The binding site on this tyrosine specific protein phosphatases domain-containing protein from Robinsoniella poses a problem of mixed chemistry. Its helices expose leucine, isoleucine and valine side chains among charged and polar groups, so a binder has to cover nonpolar surface while leaving those groups access to water or another partner.

Target sequence: MMVNGQRIVLEGVPNARDLGGYLTEDGRVIKTHRLIRSGALWNLTKKDQEILIREYEVKTDIDFRSHMEADQKPDPKLPGVRYVQIPIIDESAAGITRENVNGLEDMILKASDYILKSSKAAGEFMKKTYRDLVTNEYSIAQYHKFFDTVSSHEEGAVLWHCSVGKDRAGVGAALVLLALGVPRDTIMEDYLRTNQFLKEETEHLIAAVAKVHNSPELLKAAAEINGVCREYLETVFQAMDENWGSADKFLEEQLGLTSEKREQWTERFTELPEIYR

Starting minibinder, 92 residues: KMNKKEIAIAVIEFILLMYSQFNNDKIVLSAAKIFLEKLKEYKKKNGGDDDDQEFIEKLIKILEELLEEGKDNPDGLFERFLEKLKKELEKD

Backbone model:
Amino acid sequence: MMVNGQRIVLEGVPNARDLGGYLTEDGRVIKTHRLIRSGALWNLTKKDQEILIREYEVKTDIDFRSHMEADQKPDPKLPGVRYVQIPIIDESAAGITRENVNGLEDMILKASDYILKSSKAAGEFMKKTYRDLVTNEYSIAQYHKFFDTVSSHEEGAVLWHCSVGKDRAGVGAALVLLALGVPRDTIMEDYLRTNQFLKEETEHLIAAVAKVHNSPELLKAAAEINGVCREYLETVFQAMDENWGSADKFLEEQLGLTSEKREQWTERFTELPEIYR
Amino acid sequence: KMNKKEIAIAVIEFILLMYSQFNNDKIVLSAAKIFLEKLKEYKKKNGGDDDDQEFIEKLIKILEELLEEGKDNPDGLFERFLEKLKKELEKD
Repeated sequence: MMVNGQRIVLEGVPNARDLGGYLTEDGRVIKTHRLIRSGALWNLTKKDQEILIREYEVKTDIDFRSHMEADQKPDPKLPGVRYVQIPIIDESAAGITRENVNGLEDMILKASDYILKSSKAAGEFMKKTYRDLVTNEYSIAQYHKFFDTVSSHEEGAVLWHCSVGKDRAGVGAALVLLALGVPRDTIMEDYLRTNQFLKEETEHLIAAVAKVHNSPELLKAAAEINGVCREYLETVFQAMDENWGSADKFLEEQLGLTSEKREQWTERFTELPEIYR
Repeated sequence: KMNKKEIAIAVIEFILLMYSQFNNDKIVLSAAKIFLEKLKEYKKKNGGDDDDQEFIEKLIKILEELLEEGKDNPDGLFERFLEKLKKELEKD
């Protein structure tokens, strides 16, 4: 039986899934109950917490959100779970450091400029934002810390999340799956499943926007903004290939994934398929 | 260079972009402050049609109202923005 990124059904958290069941290029399969991606956990019910802690054996909760996001919607305290905050996007105010030109404020300024130029600019802005996640020194350093945290994790499952679980957490998932040798087409399939998991939220958003202005072009843009598009993750793959020659070089040189660490990840997070055991 | 409808769409898309990435009212409020300044700059640089200029001023006032309201009550900011914008668009 093959399980490909099984949804974790939670009452208070959309877009949660177990990355177990994906096949690697060398014929191994990712273990279930070890690698979990999600949206923010602030609204977990007690039942949801039991599912994550007892059924999925979560032991490490990695929060990719900024301090501003986490302070407003903090993760609940989960018994026996280590919480680690690793903000992927630098939220430093411009007055703190001039070197933070690719942080949150700069992102907002650029979004404003893009949007005021053209109604088609949202997609181009999102592609730029995705590219920046793997070319921006701050974000690279934070994904490096993410890889270090996964490498030092010894028991149970690692869960990582952002606010919605689609962009920062989705790129994090892509990087982990690349590290484990999952083919890019499979990684893209996992990435795009976010649209299925957010379908109801997107439909409600589209309905609200349509009441103001019922333009097919706007409603399509709203759906694309609320979800994910293939082109966003393709830009990440292209950036790694262009700047480092390959994803493997990026993982090694920028995220510290040595051959020894990659072997440890393979032993910890993958297994031979059931038919060979 | 954008007409009235294009500017309205742009503001909707901007707010959507911020919520879709962060789902955080305080970040969206901070983003709205920055966007408001950019919209004011856009108005100055684009002398254009009087109707478009008047509409940009109305959008500026809507954003200013949302920023003030959001200080005390950040809930449902996007829905409130959409309601205010719909009301302005119906006046034509």

Every structure and outcome described here comes from computational prediction, and none is measured. Binder helices 1, 2 and 4 face the target, as does the loop after helix 1. Each mutant is made from and compared with the working design, the best so far, which is initially the starting sequence.

## Mutant 1

The mutations I12Y and N23M are predicted to diminish binding and are dropped. Binder Tyr12 keeps the isoleucine's contact with target Leu218 and adds Val209. However, binder Met23 only grazes the target, whereas Asn23 makes a backbone hydrogen bond to target Lys73. That loss may outweigh the added packing.

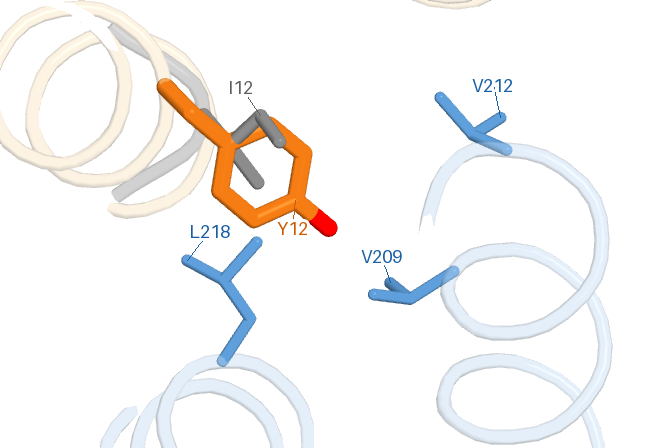
I12Y beside target Val209, Val212 and Leu218, with the old side chain gray, the new one orange and target residues blue. Throughout, dashed lines are the polar contacts of just the one model drawn; the discussion ignores those that don't recur across predictions.

## Mutant 2

With A31E and K86S, the design ranks worse and is set aside. Binder Ser86 retains target Val212 and adds a hydrogen bond to the Lys211 backbone, but binder Glu31 loses the alanine's contact with target Ile108, and the binder shifts. A carboxylate plausibly suits this nonpolar surface poorly.

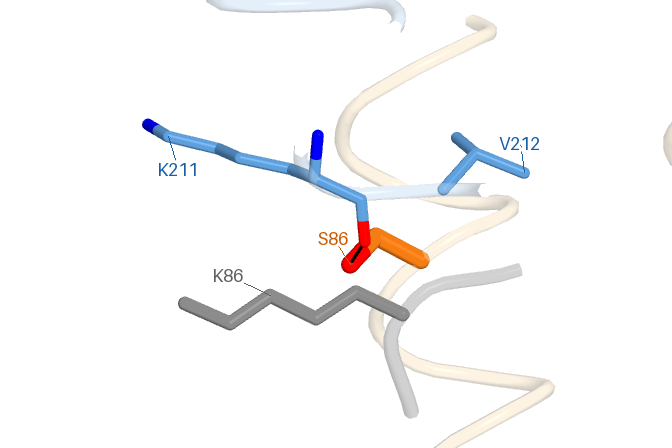
K86S with target Lys211 and Val212.

## Mutant 3

Combining F14E and Q21H in helix 1 decreases predicted affinity, so neither is kept. Binder Glu14 hydrogen-bonds to target Ser112 but gives up the phenyl ring's contact with Ile108. Binder position 21 trades target Met107 and Met126 for a hydrogen bond to Asp167. Both exchange nonpolar contact for polar bonds, which may not repay the cost of shedding water.

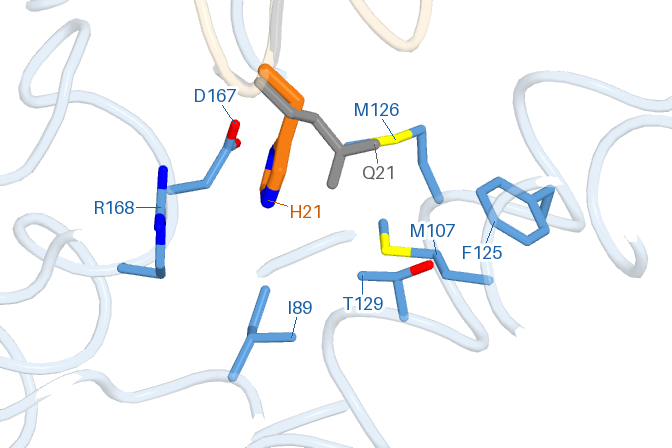
Q21H among target Met107, Met126, Asp167 and Arg168.

## Mutant 4

K26R and F35M, both in helix 2, leave the ranking about the same, and the working design stands. Binder Arg26 rests against target Met68, which the lysine only brushes. Binder Met35 keeps target Leu116 but loses Ser112, suggesting that a flexible nonpolar chain can do much of the ring's job.

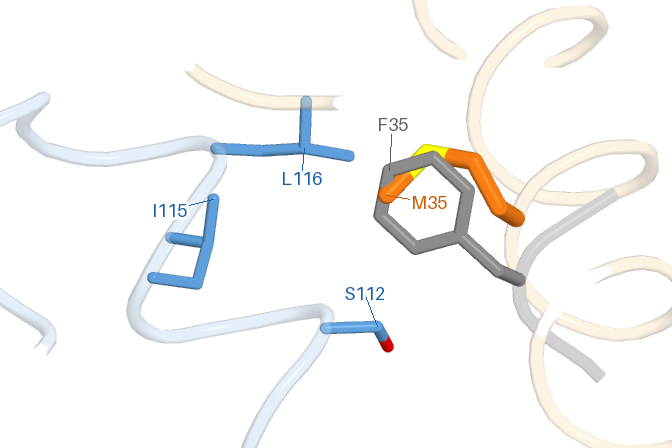
F35M with target Ser112, Ile115 and Leu116.

## Mutant 5

F22M with F35Y ranks far worse and is discarded. No reliable complex is predicted, so the new contacts are unknown. In the working design, the binder's loop residue Phe22 nestles among target Glu69, Ile89, Leu104, Met107 and Arg168. Methionine may fill that pocket poorly, although the hydroxyl added near target Ser112 and Leu116 could also be responsible.

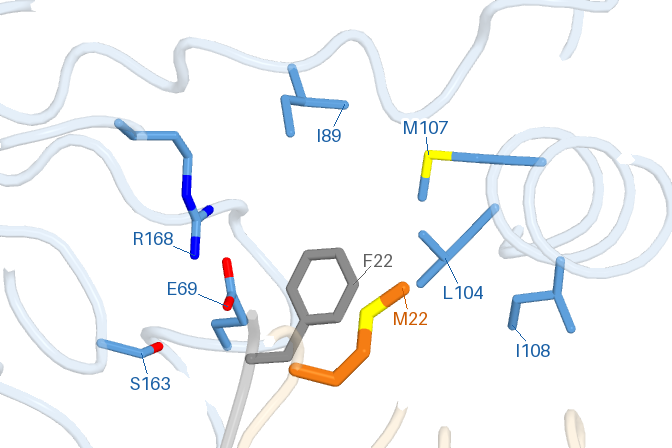
F22M with target Glu69, Ile89, Leu104, Met107 and Arg168.

## Mutant 6

A10F, F35M and F78L together are predicted to impair binding and are not retained. Binder Phe10 gains packing against target Ile115 and Leu116, but binder Met35 loses Leu116, and Leu78 in helix 4 scarcely reaches target Leu205. The ring added to helix 1 apparently fails to compensate for those removed elsewhere.

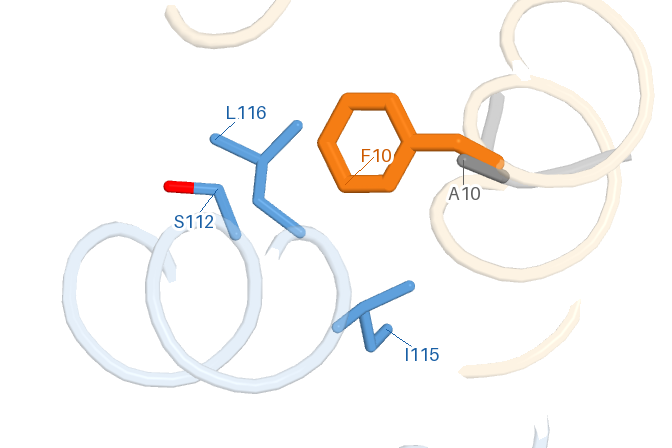
A10F beside target Ser112, Ile115 and Leu116.

## Mutant 7

The mutant carrying I12L and F22N is far inferior by the score and is rejected. It has no dependable placement on the target. Leucine preserves the nonpolar character facing target Leu218, whereas asparagine puts a small amide where binder Phe22 meets target Ile89, Leu104 and Met107. Loss of the ring is the likelier cause, though it is not tested alone.

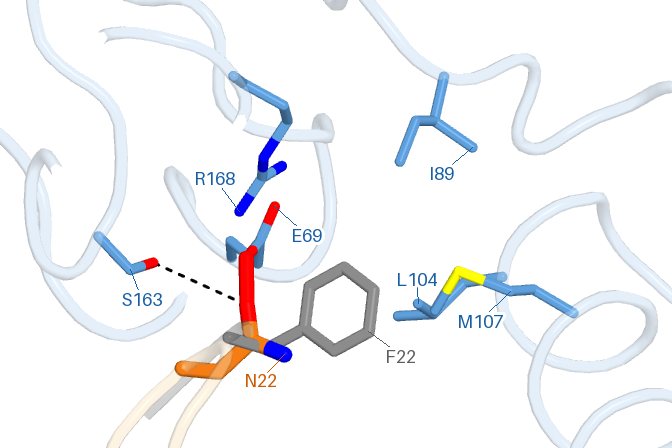
F22N with target Ile89, Leu104, Met107 and Arg168.

## Mutant 8

With Q21H and L82I, predicted affinity decreases sharply, and the working design is unchanged. Binder His21 again hydrogen-bonds to target Asp167 and loses Met126, while binder Ile82 keeps target Val212 but loses Ala208. These modest changes do not readily explain so large a drop, although both mutants containing His21 fare poorly.

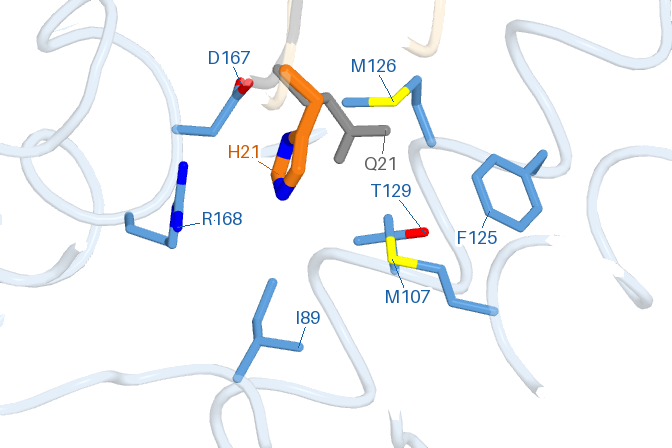
Q21H with target Ile89, Met107, Met126 and Asp167.

## Mutant 9

I12M, F14Y and S20I are predicted to impair binding severely and are abandoned. The complex is too uncertain for contacts to be read. Isoleucine cannot reproduce the side-chain hydrogen bond from binder Ser20 to the backbone of target Ile225, but altered packing at binder positions 12 and 14 could matter as much.

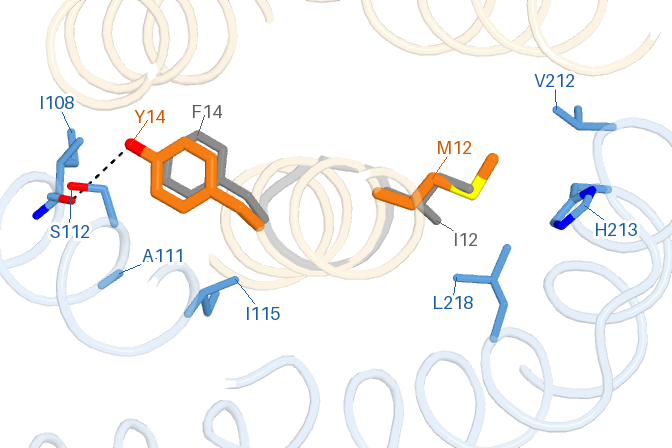
F14Y and I12M with target Ile108, Ser112, Val212 and Leu218.

## Mutant 10

M2L, I9E and A31Y are predicted to boost binding, and this mutant becomes the working design. Binder Glu9 preserves the isoleucine's packing against target His213 and Leu218 while adding hydrogen bonds to His213 and Ser215. Binder Tyr31 spans target Ile108 and Met68, where alanine reaches only the former, and binder Leu2 adds target Ser118 to Leu116. Adding partners while keeping the old ones at these positions may explain the gain, but no single mutation can be credited.

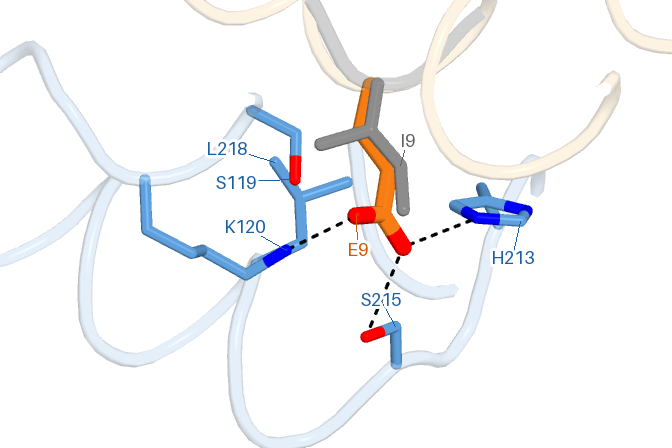
I9E with target His213, Ser215 and Leu218.

## Mutant 11

Introducing E9K and L16A makes the design inferior by the score, so binder Glu9 and Leu16 stay. Binder Lys9 lies against target Ser119, Glu217 and Leu218, without the hydrogen bonds to His213 and Ser215. Binder Ala16 loses nearly all of the leucine's contact with target Leu205, Ala222 and Ile225. Either loss could account for the result.

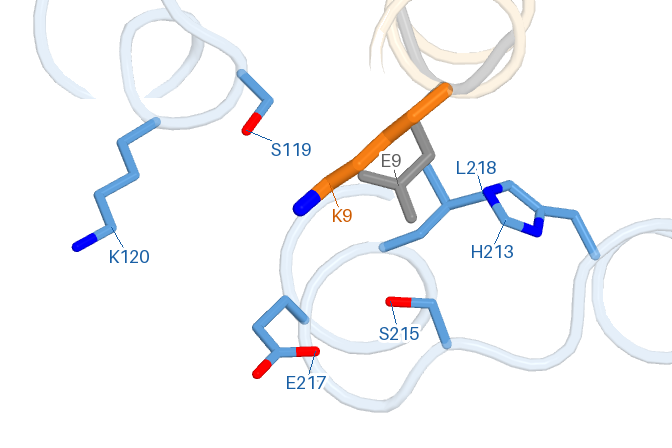
E9K with target Ser119, His213, Ser215 and Glu217.

## Mutant 12

The combination of F35L, L85K and L89V ranks far worse and is dropped. No credible bound arrangement emerges. Binder Leu85 normally lies against target Val212, so lysine may bring a charge onto nonpolar surface. The smaller side chains at binder positions 35 and 89 could also loosen packing.

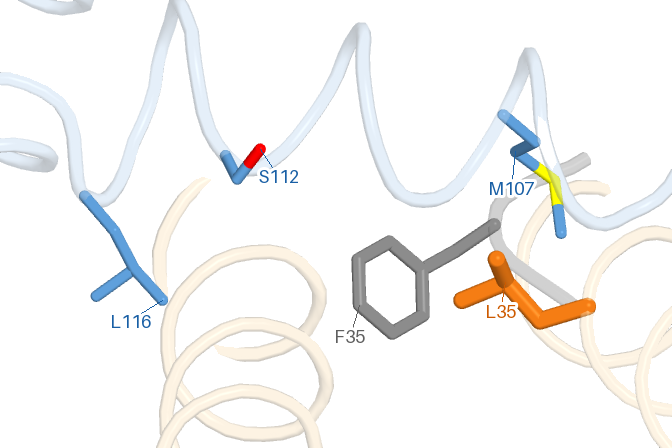
F35L with target Met107, Ser112 and Leu116.

## Mutant 13

K5S, Q21M and F35M leave predicted affinity essentially unchanged and are not adopted. Binder Ser5 hydrogen-bonds to target His213, replacing the lysine's packing. Binder Met21 keeps the backbone hydrogen bond to target Arg168 and adds Met107, while binder Met35 retains target Ser112 and Leu116. Methionine appears tolerable at both positions, unless opposing effects cancel.

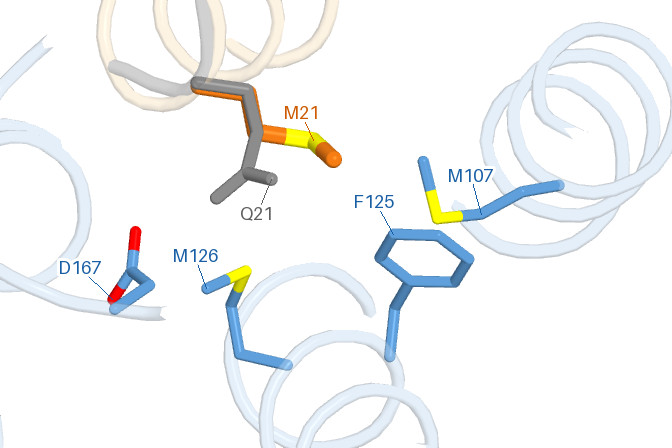
Q21M among target Met107, Phe125, Met126 and Asp167.

## Mutant 14

L2F and F78I are predicted to diminish binding greatly, and neither goes forward. Binder Phe2 keeps target Leu116 but loses Ser118. Binder Ile78 makes no consistent contact, whereas Phe78 covers target Leu205 and Val209. As with leucine earlier, a shorter aliphatic chain seems unable to bridge the gap from helix 4.

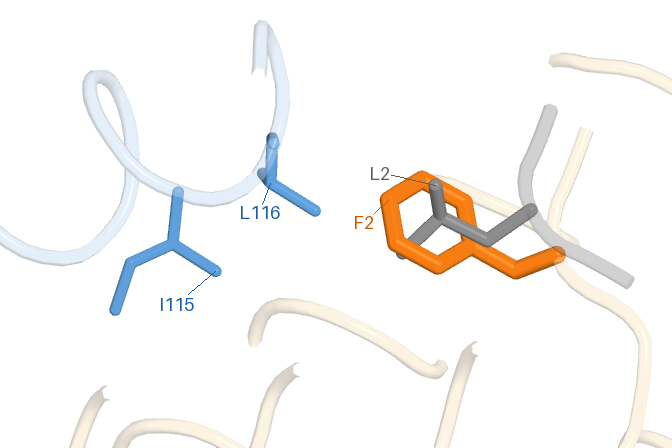
L2F beside target Ile115 and Leu116, with the old binder superimposed on the new pose.

## Mutant 15

With K5S and F14V, predicted affinity increases, and both enter the working design. Binder Ser5 again hydrogen-bonds to target His213, and binder Val14 keeps target Ile115 while releasing Ile108. Binder Ser20 gains hydrogen bonds to target Lys166 and the Ile225 backbone, although the following binder loop loses backbone bonds to target Ser163 and Lys73. The smaller, still nonpolar valine may let helix 1 settle differently, but its effect is not isolated.

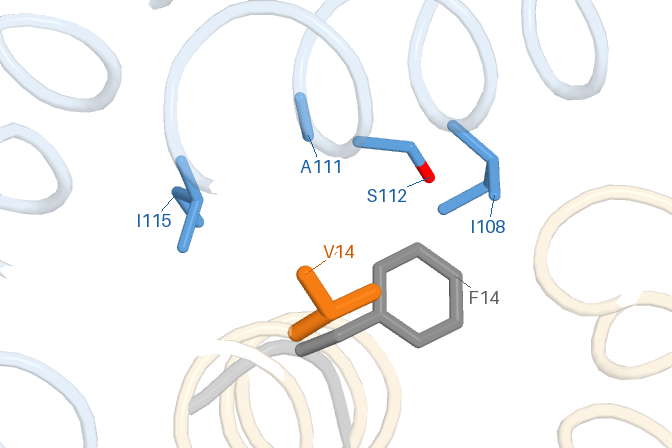
F14V with target Ile108, Ala111, Ser112 and Ile115.

## Mutant 16

L2Y with L85F is far inferior by the score and is discarded. Binder Tyr2 meets target Ser112 in place of Leu116 and Ser118, while binder Phe85 remains on target Val212. The binder shifts, and its Glu13 loses target Leu218 and Ile225. One or both larger rings may be hard to accommodate in the previous orientation.

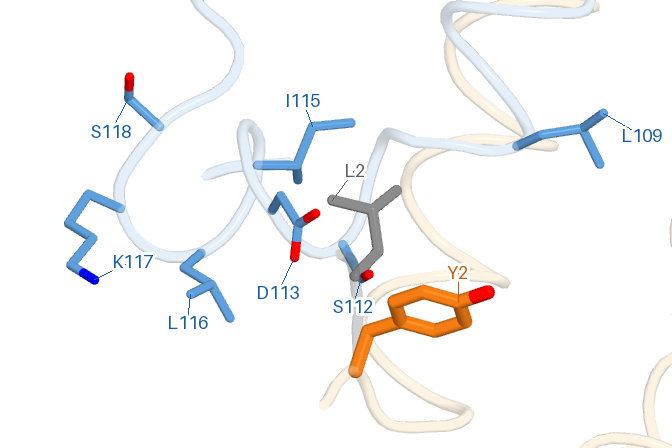
L2Y with target Ser112, Leu116 and Ser118.

## What the target favors

The best design overall is mutant 15, which carries M2L, K5S, I9E, F14V and A31Y. It ranks better than the start, and its interface is predicted with confidence.

Final sequence: KLNKSEIAEAVIEVILLMYSQFNNDKIVLSYAKIFLEKLKEYKKKNGGDDDDQEFIEKLIKILEELLEEGKDNPDGLFERFLEKLKKELEKD

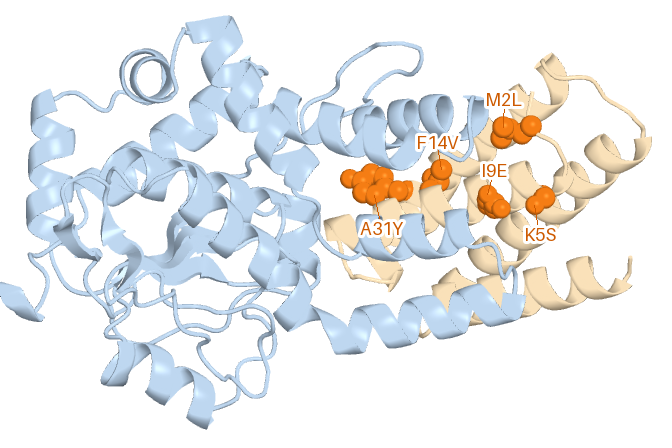
The whole final complex, with the target pale blue, the binder pale orange and side chains that differ from the start as orange spheres.

The predictions favor a nonpolar interface supported by well-placed hydrogen bonds, although preferences at single positions are inferred from combined mutations. In and before binder helix 1, they favor Leu2 against target Leu116, serine and glutamate at positions 5 and 9 beside target His213, and a compact nonpolar residue at 14 against target Ile115. Binder Leu16 and Leu17 cover the surface around target Ile225, to whose backbone binder Ser20 donates a hydrogen bond.

Aromatic rings are favored at binder position 22 against target Leu104, at 31 against target Met68 and Ile108, and at 78 against target Leu205 and Val209. Leucines at binder positions 82 and 85 suit target Val212, and methionine appears acceptable at 21 and 35.

The predictions disfavor designs that remove the binder's rings at 22 or 78, shorten Leu16, or introduce an aromatic residue at 2, histidine at 21, lysine at 9 or 85, or glutamate at 14 or 31. A new hydrogen bond is not enough by itself to raise predicted affinity, particularly when it comes at the expense of nonpolar packing.